# Designing a minibinder against an HMA domain

The surface this binder covers has two parts: the face of a β-sheet, where hydrophobic side chains lie between acidic ones, and the side of a neighbouring helix. It belongs to an HMA domain-containing protein from Actinomycetes, and a 68-residue minibinder meets it with its first and third helices.

Target sequence: MITVAYSLVAYRIAGLSPETCGHCLAAIKSELIQVPGVVGVEVDPAEGRVSVLTDGPVGEEQVRVAVEAAGCAVADS

Starting binder: SNKPVDMIMDTVIFRIQQKGVGGMIKKAEKKFKKVKKKAEGLSDEEAAALAKQVAEEILQEVEQEQNN

Folding the sequences together gives this model.
């Protein structure tokens, strides 16, 4: 593959809800933006969901590690 | 569509805040407003590429400000 493809993937996050504090939301963003290939992150506490925009190969395990480092867990993959 | 542009913009603003150079937020917002106008009529992939190019320019400037 010669061209760069952008990918948007959503993950259900256990422990993410409207009750999740701003500090915890910031920790999730902070960990995810450090993953190579991630160019954008959207956190949706109301849906318990995080969407990740990538311009390179990013595995679910890399996302899981980042989410767990922030104190949450990926529910289903 | 502007969704990928919005996601990239929000991420850049978050990075600016983490680096302690919050004075650059207004400049970044102004640049991304222009990106959104240019992205009208572009595909999501084309809009994301444009936004990423602008994001890289802003983050290079952030690194220089952080060193001052």
């Amino acid at each position: 593959m010669i061209t760069v493809a952008y990918s948007l993937v959503a993950y259900r996050i256990a422990g993410l809800s409207p009750e999740t504090c701003g500090h915890c939301l910031a920790a999730i963003k902070s960990e995810l933006i450090q993953v190579p290939g991630v160019v954008g992150v959207e956190v949706d506490p109301a849906e318990g969901r995080v969407s990740v925009l990538t311009d390179g190969p990013v595995g679910e395990e890399q996302v899981r590690v980042a989410v767990e480092a922030a104190g949450c867990a990926v529910a289903d993959s | 569509s502007n969704k990928p542009v919005d996601m990239i913009m929000d991420t850049v603003i978050f990075r600016i805040q983490q680096k302690g150079v919050g004075g650059m937020i207004k400049k970044a917002e102004k640049k991304f407003k222009k990106v959104k106008k240019k992205a009208e009529g572009l595909s999501d992939e084309e809009a994301a590429a444009l936004a990423k190019q602008v994001a890289e320019e802003i983050l290079q400037e952030v690194e220089q400000e952080q060193n001052n």

Every structure and change in binding described here is computed, not measured. Each round makes substitutions in the template, the best binder so far, and is compared with it. Substituted residues always belong to the binder.

## Round 1: M7I and R15A

What happens when helix 1 takes both M7I and R15A?

Prediction: The modelled interaction is about as strong as before, so the template stays. I7 keeps methionine's contacts with target L8, G40, V41 and E42 but loses S51. A15 gives up arginine's packing and backbone hydrogen bond with target I33. The contacts do not explain why these losses cost so little.

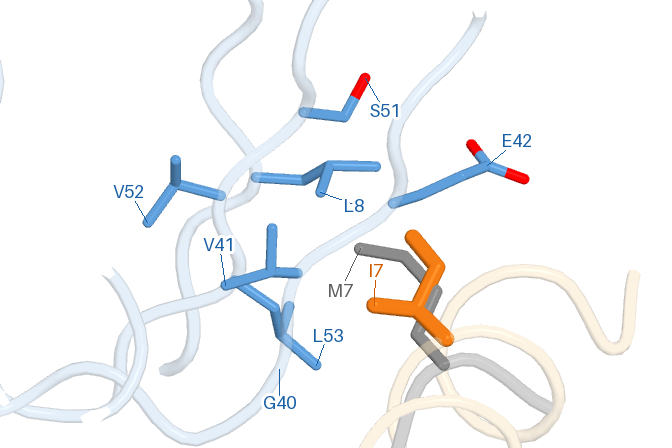
M7I near target L8, E42 and S51, with the old side chain gray, the new one orange and target residues blue. Only one of the repeated predictions is pictured each time, with dashes for its possible hydrogen bonds; the discussion ignores those that don't recur across predictions.

## Round 2: K3M and F14N

How does the binder fare with K3M and F14N?

Prediction: Predicted affinity falls sharply, and the binder cannot be placed reliably. In the template, K3 forms a salt bridge with target E42, while F14 lies against A26, K29, S30 and I33 on the target helix. Methionine lacks the charge and asparagine the broad nonpolar ring, so either could be responsible.

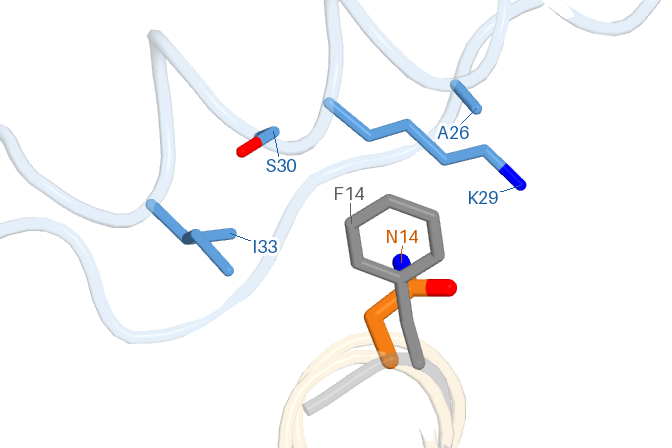
F14N beside target A26, K29, S30 and I33.

## Round 3: M7H and E45V

What follows from M7H in helix 1 and E45V in helix 3?

Prediction: The variant scores far below the template, with no dependable binding geometry. E45 only grazes target V4 and Y6, whereas M7 stretches across the sheet. A rigid, polar histidine ring there is the likelier problem.

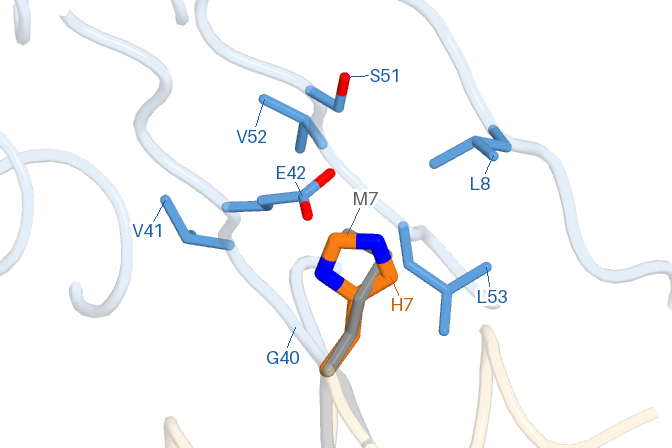
M7H laid onto the template's pose, near target L8, V41 and E42.

## Round 4: K3R and P4M

What do K3R and P4M do at the start of helix 1?

Prediction: The modelled interaction gets stronger, and both substitutions enter the template. R3 keeps the salt bridge to target E42, adding a hydrogen bond to S51 and packing against L8. M4 rests on target L53, which proline hardly reaches. Longer reach plausibly helps at both positions, though their shares cannot be separated.

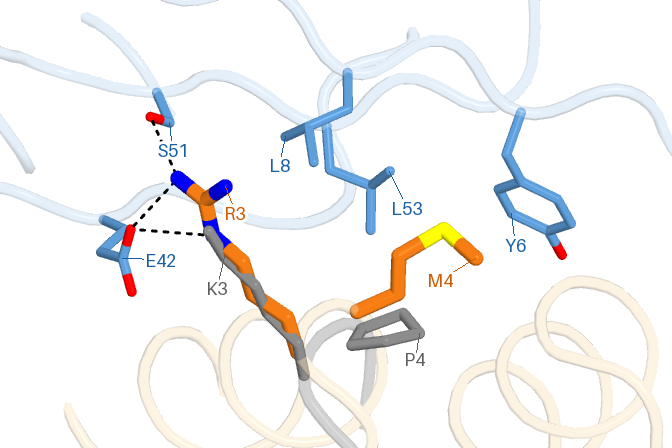
K3R and P4M with target L8, E42, S51 and L53.

## Round 5: M7V and A48I

How do two β-branched substitutions, M7V and A48I, affect the complex?

Prediction: This design is predicted to bind more weakly. V7 still touches target G40, V41 and E42, but loses methionine's contacts with L8, S51, V52 and L53. I48 meets target Y6, as alanine already does. The shorter reach at position 7 probably explains the drop.

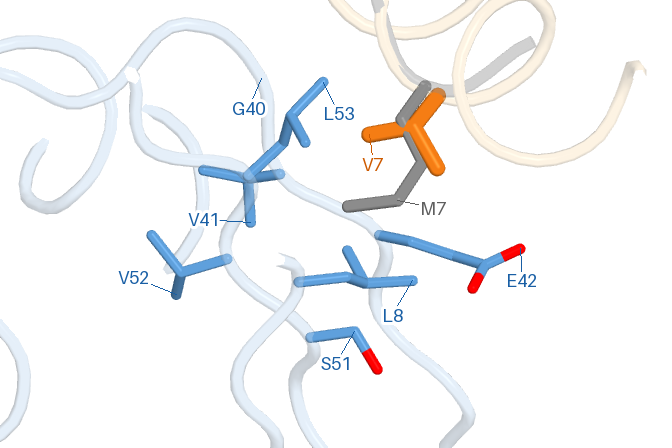
M7V among target L8, G40, S51 and L53.

## Round 6: E45V, A48Y and K52Y

What if helix 3 takes E45V, A48Y and K52Y at once?

Prediction: Predicted affinity rises, and all three are carried forward. V45 contacts target V4 where glutamate contacted Y6, and Y48 spans target Y6 and L53. Y52 trades lysine's salt bridge with target D55 for a hydrogen bond and packing. Helix 1 also gains contacts, including a hydrogen bond from R15 to the backbone of target V38. Together, the substitutions seem to cover the hydrophobic sheet more fully.

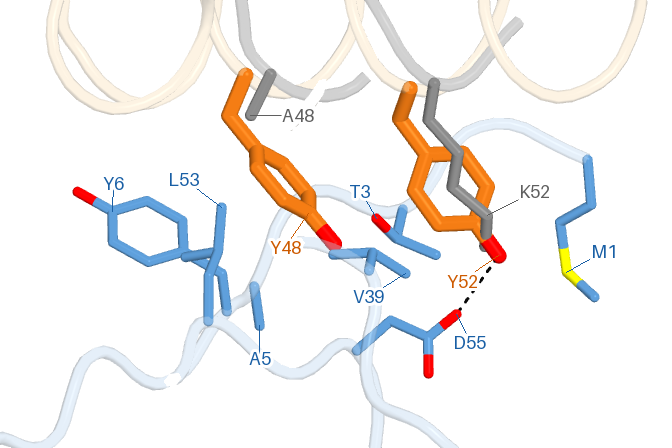
A48Y and K52Y with target Y6, V39, L53 and D55.

## Round 7: Y48A and Q60A

Where do Y48A and Q60A leave the design?

Prediction: It scores below the template. A48 retains target Y6 but cannot reach L53, and the contacts helix 1 gained in round 6 vanish. Position 60 has no lasting contact with the target before or after, which points to the missing ring.

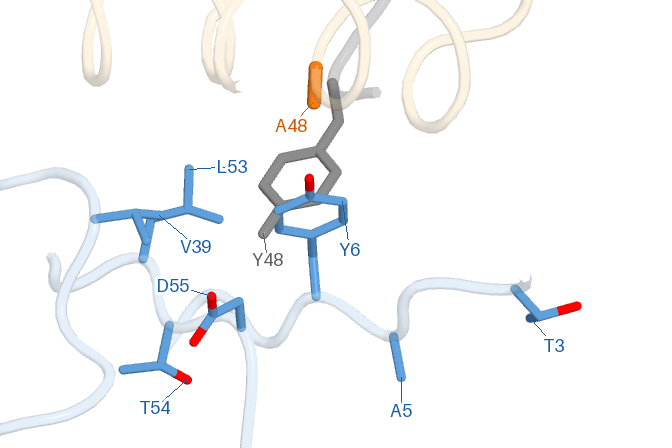
Y48A near target Y6, V39 and L53.

## Round 8: R3K and M7S

What is the effect of combining R3K with M7S?

Prediction: The modelled interaction gets much weaker, and no reliable pose emerges. R3 bonds to target E42 and S51, but lysine also pairs with E42 in the starting binder. Suspicion therefore falls on serine, which is probably too small and polar to replace methionine on the sheet.

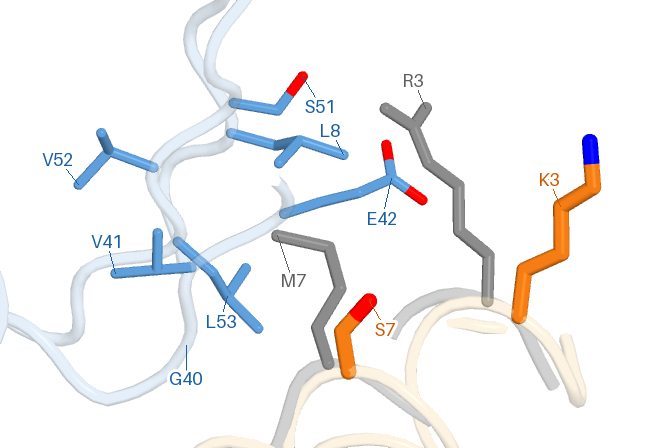
M7S and R3K overlaid on the template's pose, near target L8, E42 and S51.

## Round 9: K34E and Y48A

How does K34E in helix 2 play out alongside Y48A?

Prediction: The pair is predicted to destabilize the complex. Neither residue at position 34 holds a contact with the target. A48 again loses target L53, and binder T11 and R15 lose target V39 and V38, respectively. Two setbacks sharing Y48A strengthen the case for tyrosine.

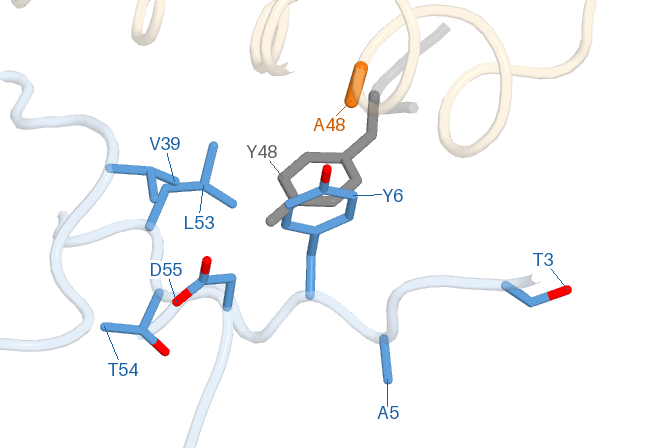
Y48A beside target Y6, L53 and D55.

## Round 10: R15W and A49P

What comes of R15W together with A49P?

Prediction: Predicted affinity falls. W15 still leans on target I33 but lacks arginine's hydrogen bonds to the I33 and V38 backbone. P49 loses alanine's faint contact with target I2 and T3, and proline may also strain helix 3. Either substitution could account for the decline.

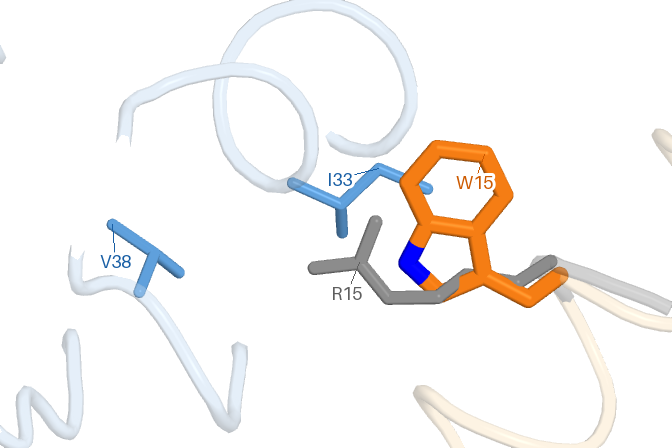
R15W next to target I33 and V38.

## Round 11: I8Y and A49F

How does the interface respond to two new rings, I8Y and A49F?

Prediction: The binder is predicted to bind far more weakly, and its placement becomes uncertain. I8 sits against target L53, where tyrosine may not fit. A49 only brushes target I2 and T3, but a clash from phenylalanine cannot be excluded.

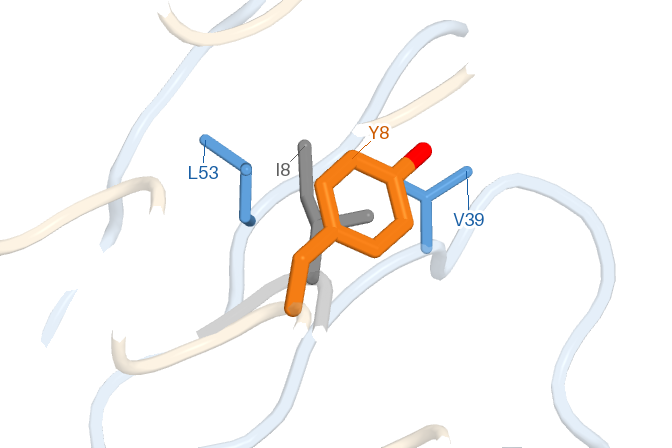
I8Y with target V39 and L53.

## Round 12: I8M, F14Y and D44Y

What happens with I8M, F14Y and D44Y?

Prediction: This variant scores far below the template and finds no convincing pose. In the template, I8 contacts target L53, F14 covers the target helix and D44 skims target Y6. Burying a hydroxyl at position 14 could be costly, but the three effects cannot be told apart.

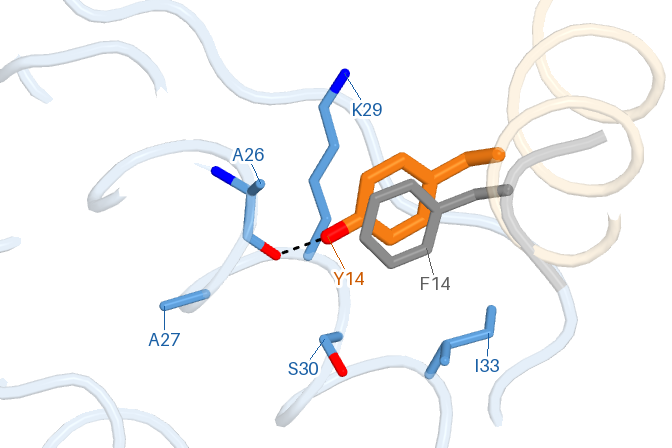
F14Y against target A26, K29, S30 and I33.

## Round 13: M7E and A49N

What do the polar substitutions M7E and A49N bring?

Prediction: They are predicted to destabilize the complex severely, leaving its geometry unresolved. Glutamate would put a negative charge beside target E42, where methionine supplies nonpolar packing. That seems a likelier cause than the change at the peripheral A49.

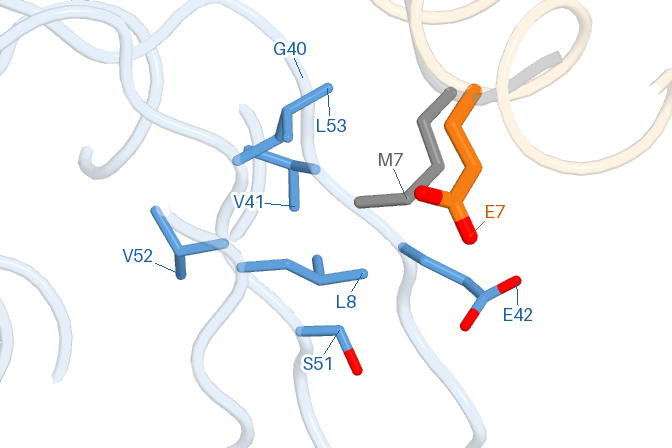
M7E placed on the template's pose, near target L8, E42 and S51.

## Round 14: Y48R and Q53G

How does helix 3 fare with Y48R and Q53G?

Prediction: Predicted affinity falls steeply. Like tyrosine, R48 contacts target Y6 and L53, and G53 loses only a glancing touch on target M1, so the contacts explain little. A charge on a hydrophobic patch may be unfavorable, and glycine may loosen the helix.

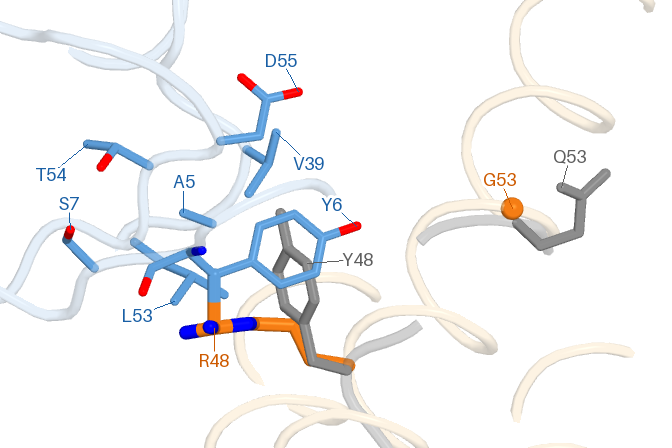
Y48R and Q53G with target Y6, V39 and L53.

## Round 15: Y52I and E56K

What is the outcome of Y52I paired with E56K?

Prediction: The variant scores about level with the template, which is retained. I52 keeps target V39 but drops the packing and hydrogen bond with D55, and position 56 stays off the interface. Tyrosine's hydrogen bond therefore appears dispensable.

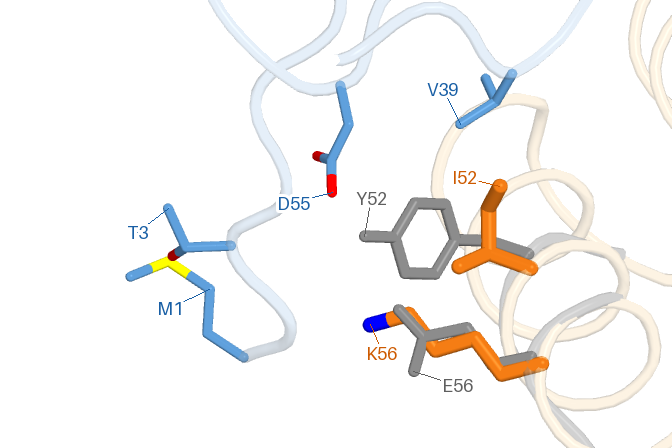
Y52I and E56K with target V39 and D55.

## Round 16: F14W and Y48F

What if F14W and Y48F exchange aromatic rings for others?

Prediction: The modelled interaction gets weaker. W14 covers the same target residues as phenylalanine, and F48 adds target V4 and V39 to Y6 and L53. However, binder Q18 loses its hydrogen bond to target S30. The bulkier tryptophan may disturb that neighbour, or the hydroxyl of Y48 may matter.

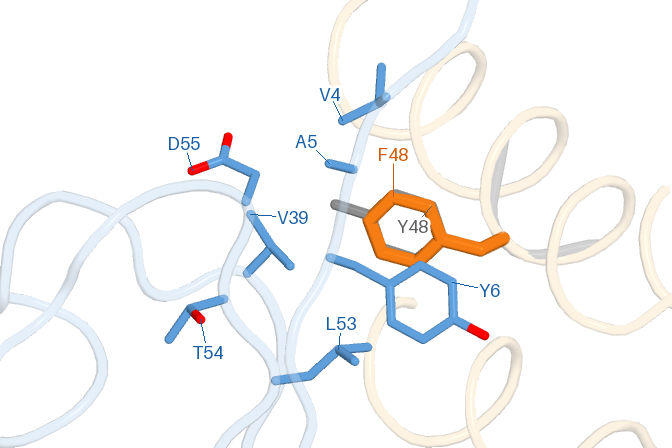
Y48F among target V4, Y6, V39 and L53.

## Round 17: Q18H and Y48T

How do Q18H and Y48T compare with the template?

Prediction: The design is predicted to bind more weakly. H18 scarcely reaches target S30, glutamine's hydrogen-bond partner. T48 keeps target Y6 but loses L53, echoing alanine at this position. Both losses may contribute.

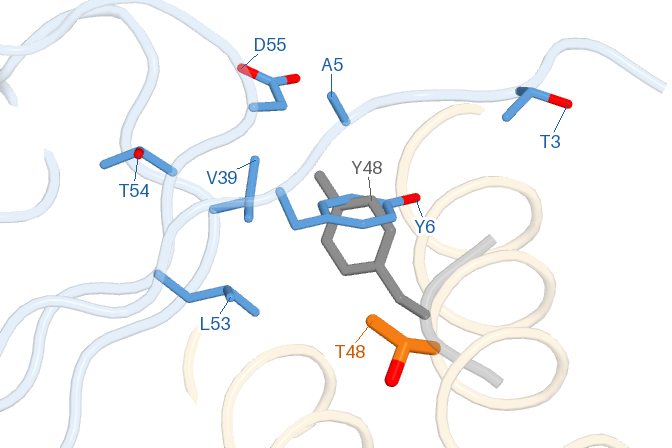
Y48T near target Y6, V39 and L53.

## Round 18: A49V and Y52K

What results from A49V and Y52K?

Prediction: The binder is predicted to bind more tightly and becomes the template. V49 settles against target V4, replacing alanine's marginal contacts. K52 gives up target V39 but restores the salt bridge with D55, while binder I8 picks up that valine. Both packing and charge pairing may help, and the gain in round 6 may not have depended on Y52.

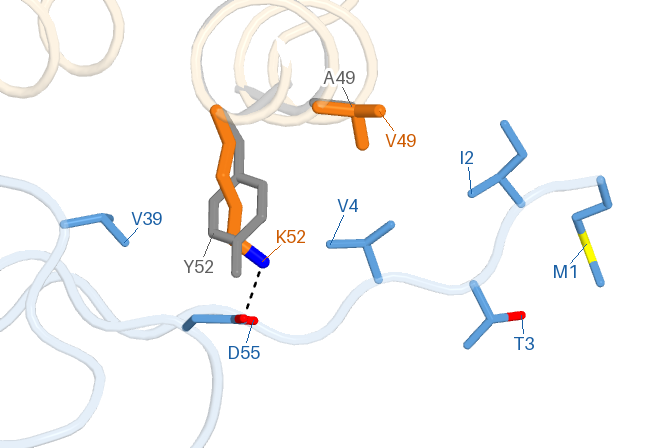
Y52K and A49V with target V4, V39 and D55.

## Round 19: Y48R, V49F and K52H

What do Y48R, V49F and K52H do together?

Prediction: The modelled interaction gets far weaker. Y48 covers target V4, Y6, V39 and L53, of which R48 keeps only Y6. F49 stays on target V4. H52 hydrogen-bonds to target Y6 and touches V39 and D55, but the salt bridge is gone. Lost aromatic packing and charge pairing probably outweigh the new contacts.

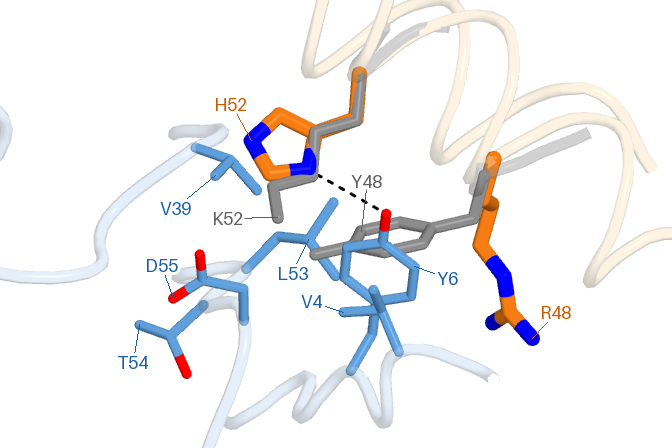
Y48R and K52H with target Y6, V39, L53 and D55.

## What this target wants from a binder

The best design comes from round 18. It scores far above the starting binder, has a confidently modelled interface, and carries K3R, P4M, E45V, A48Y and A49V, with position 52 back at lysine.

Final binder: SNRMVDMIMDTVIFRIQQKGVGGMIKKAEKKFKKVKKKAEGLSDVEAYVLAKQVAEEILQEVEQEQNN

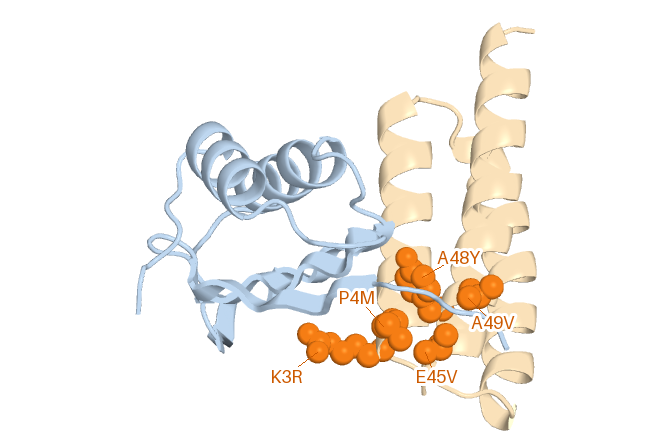
The final complex, with the target pale blue, the binder pale orange and side chains that differ from the start as orange spheres.

The predictions favor a hydrophobic centre over the target's sheet. On binder helix 1, M7 spans target L8, G40 to E42 and S51, with isoleucine apparently tolerated. M4 and I8 cover target L53, and F14 supplies a nonpolar ring for the target helix. On binder helix 3, they favor tyrosine at 48 over target Y6 and L53, with valines at 45 and 49 against target V4.

Polar side chains complete the modelled interface. Positive charges at binder positions 3 and 52 pair with target E42 and D55. Binder T11 and R15 hydrogen-bond to the target backbone and Q18 to target S30, although R15 is lost at little apparent cost in round 1.

The predictions disfavor designs with small or polar residues at 7, replacements for F14, small or charged residues at 48, and proline or glycine within helix 3. They also disfavor large rings added together at 8 and 49. Because every round combines substitutions, these preferences for individual positions remain inferences.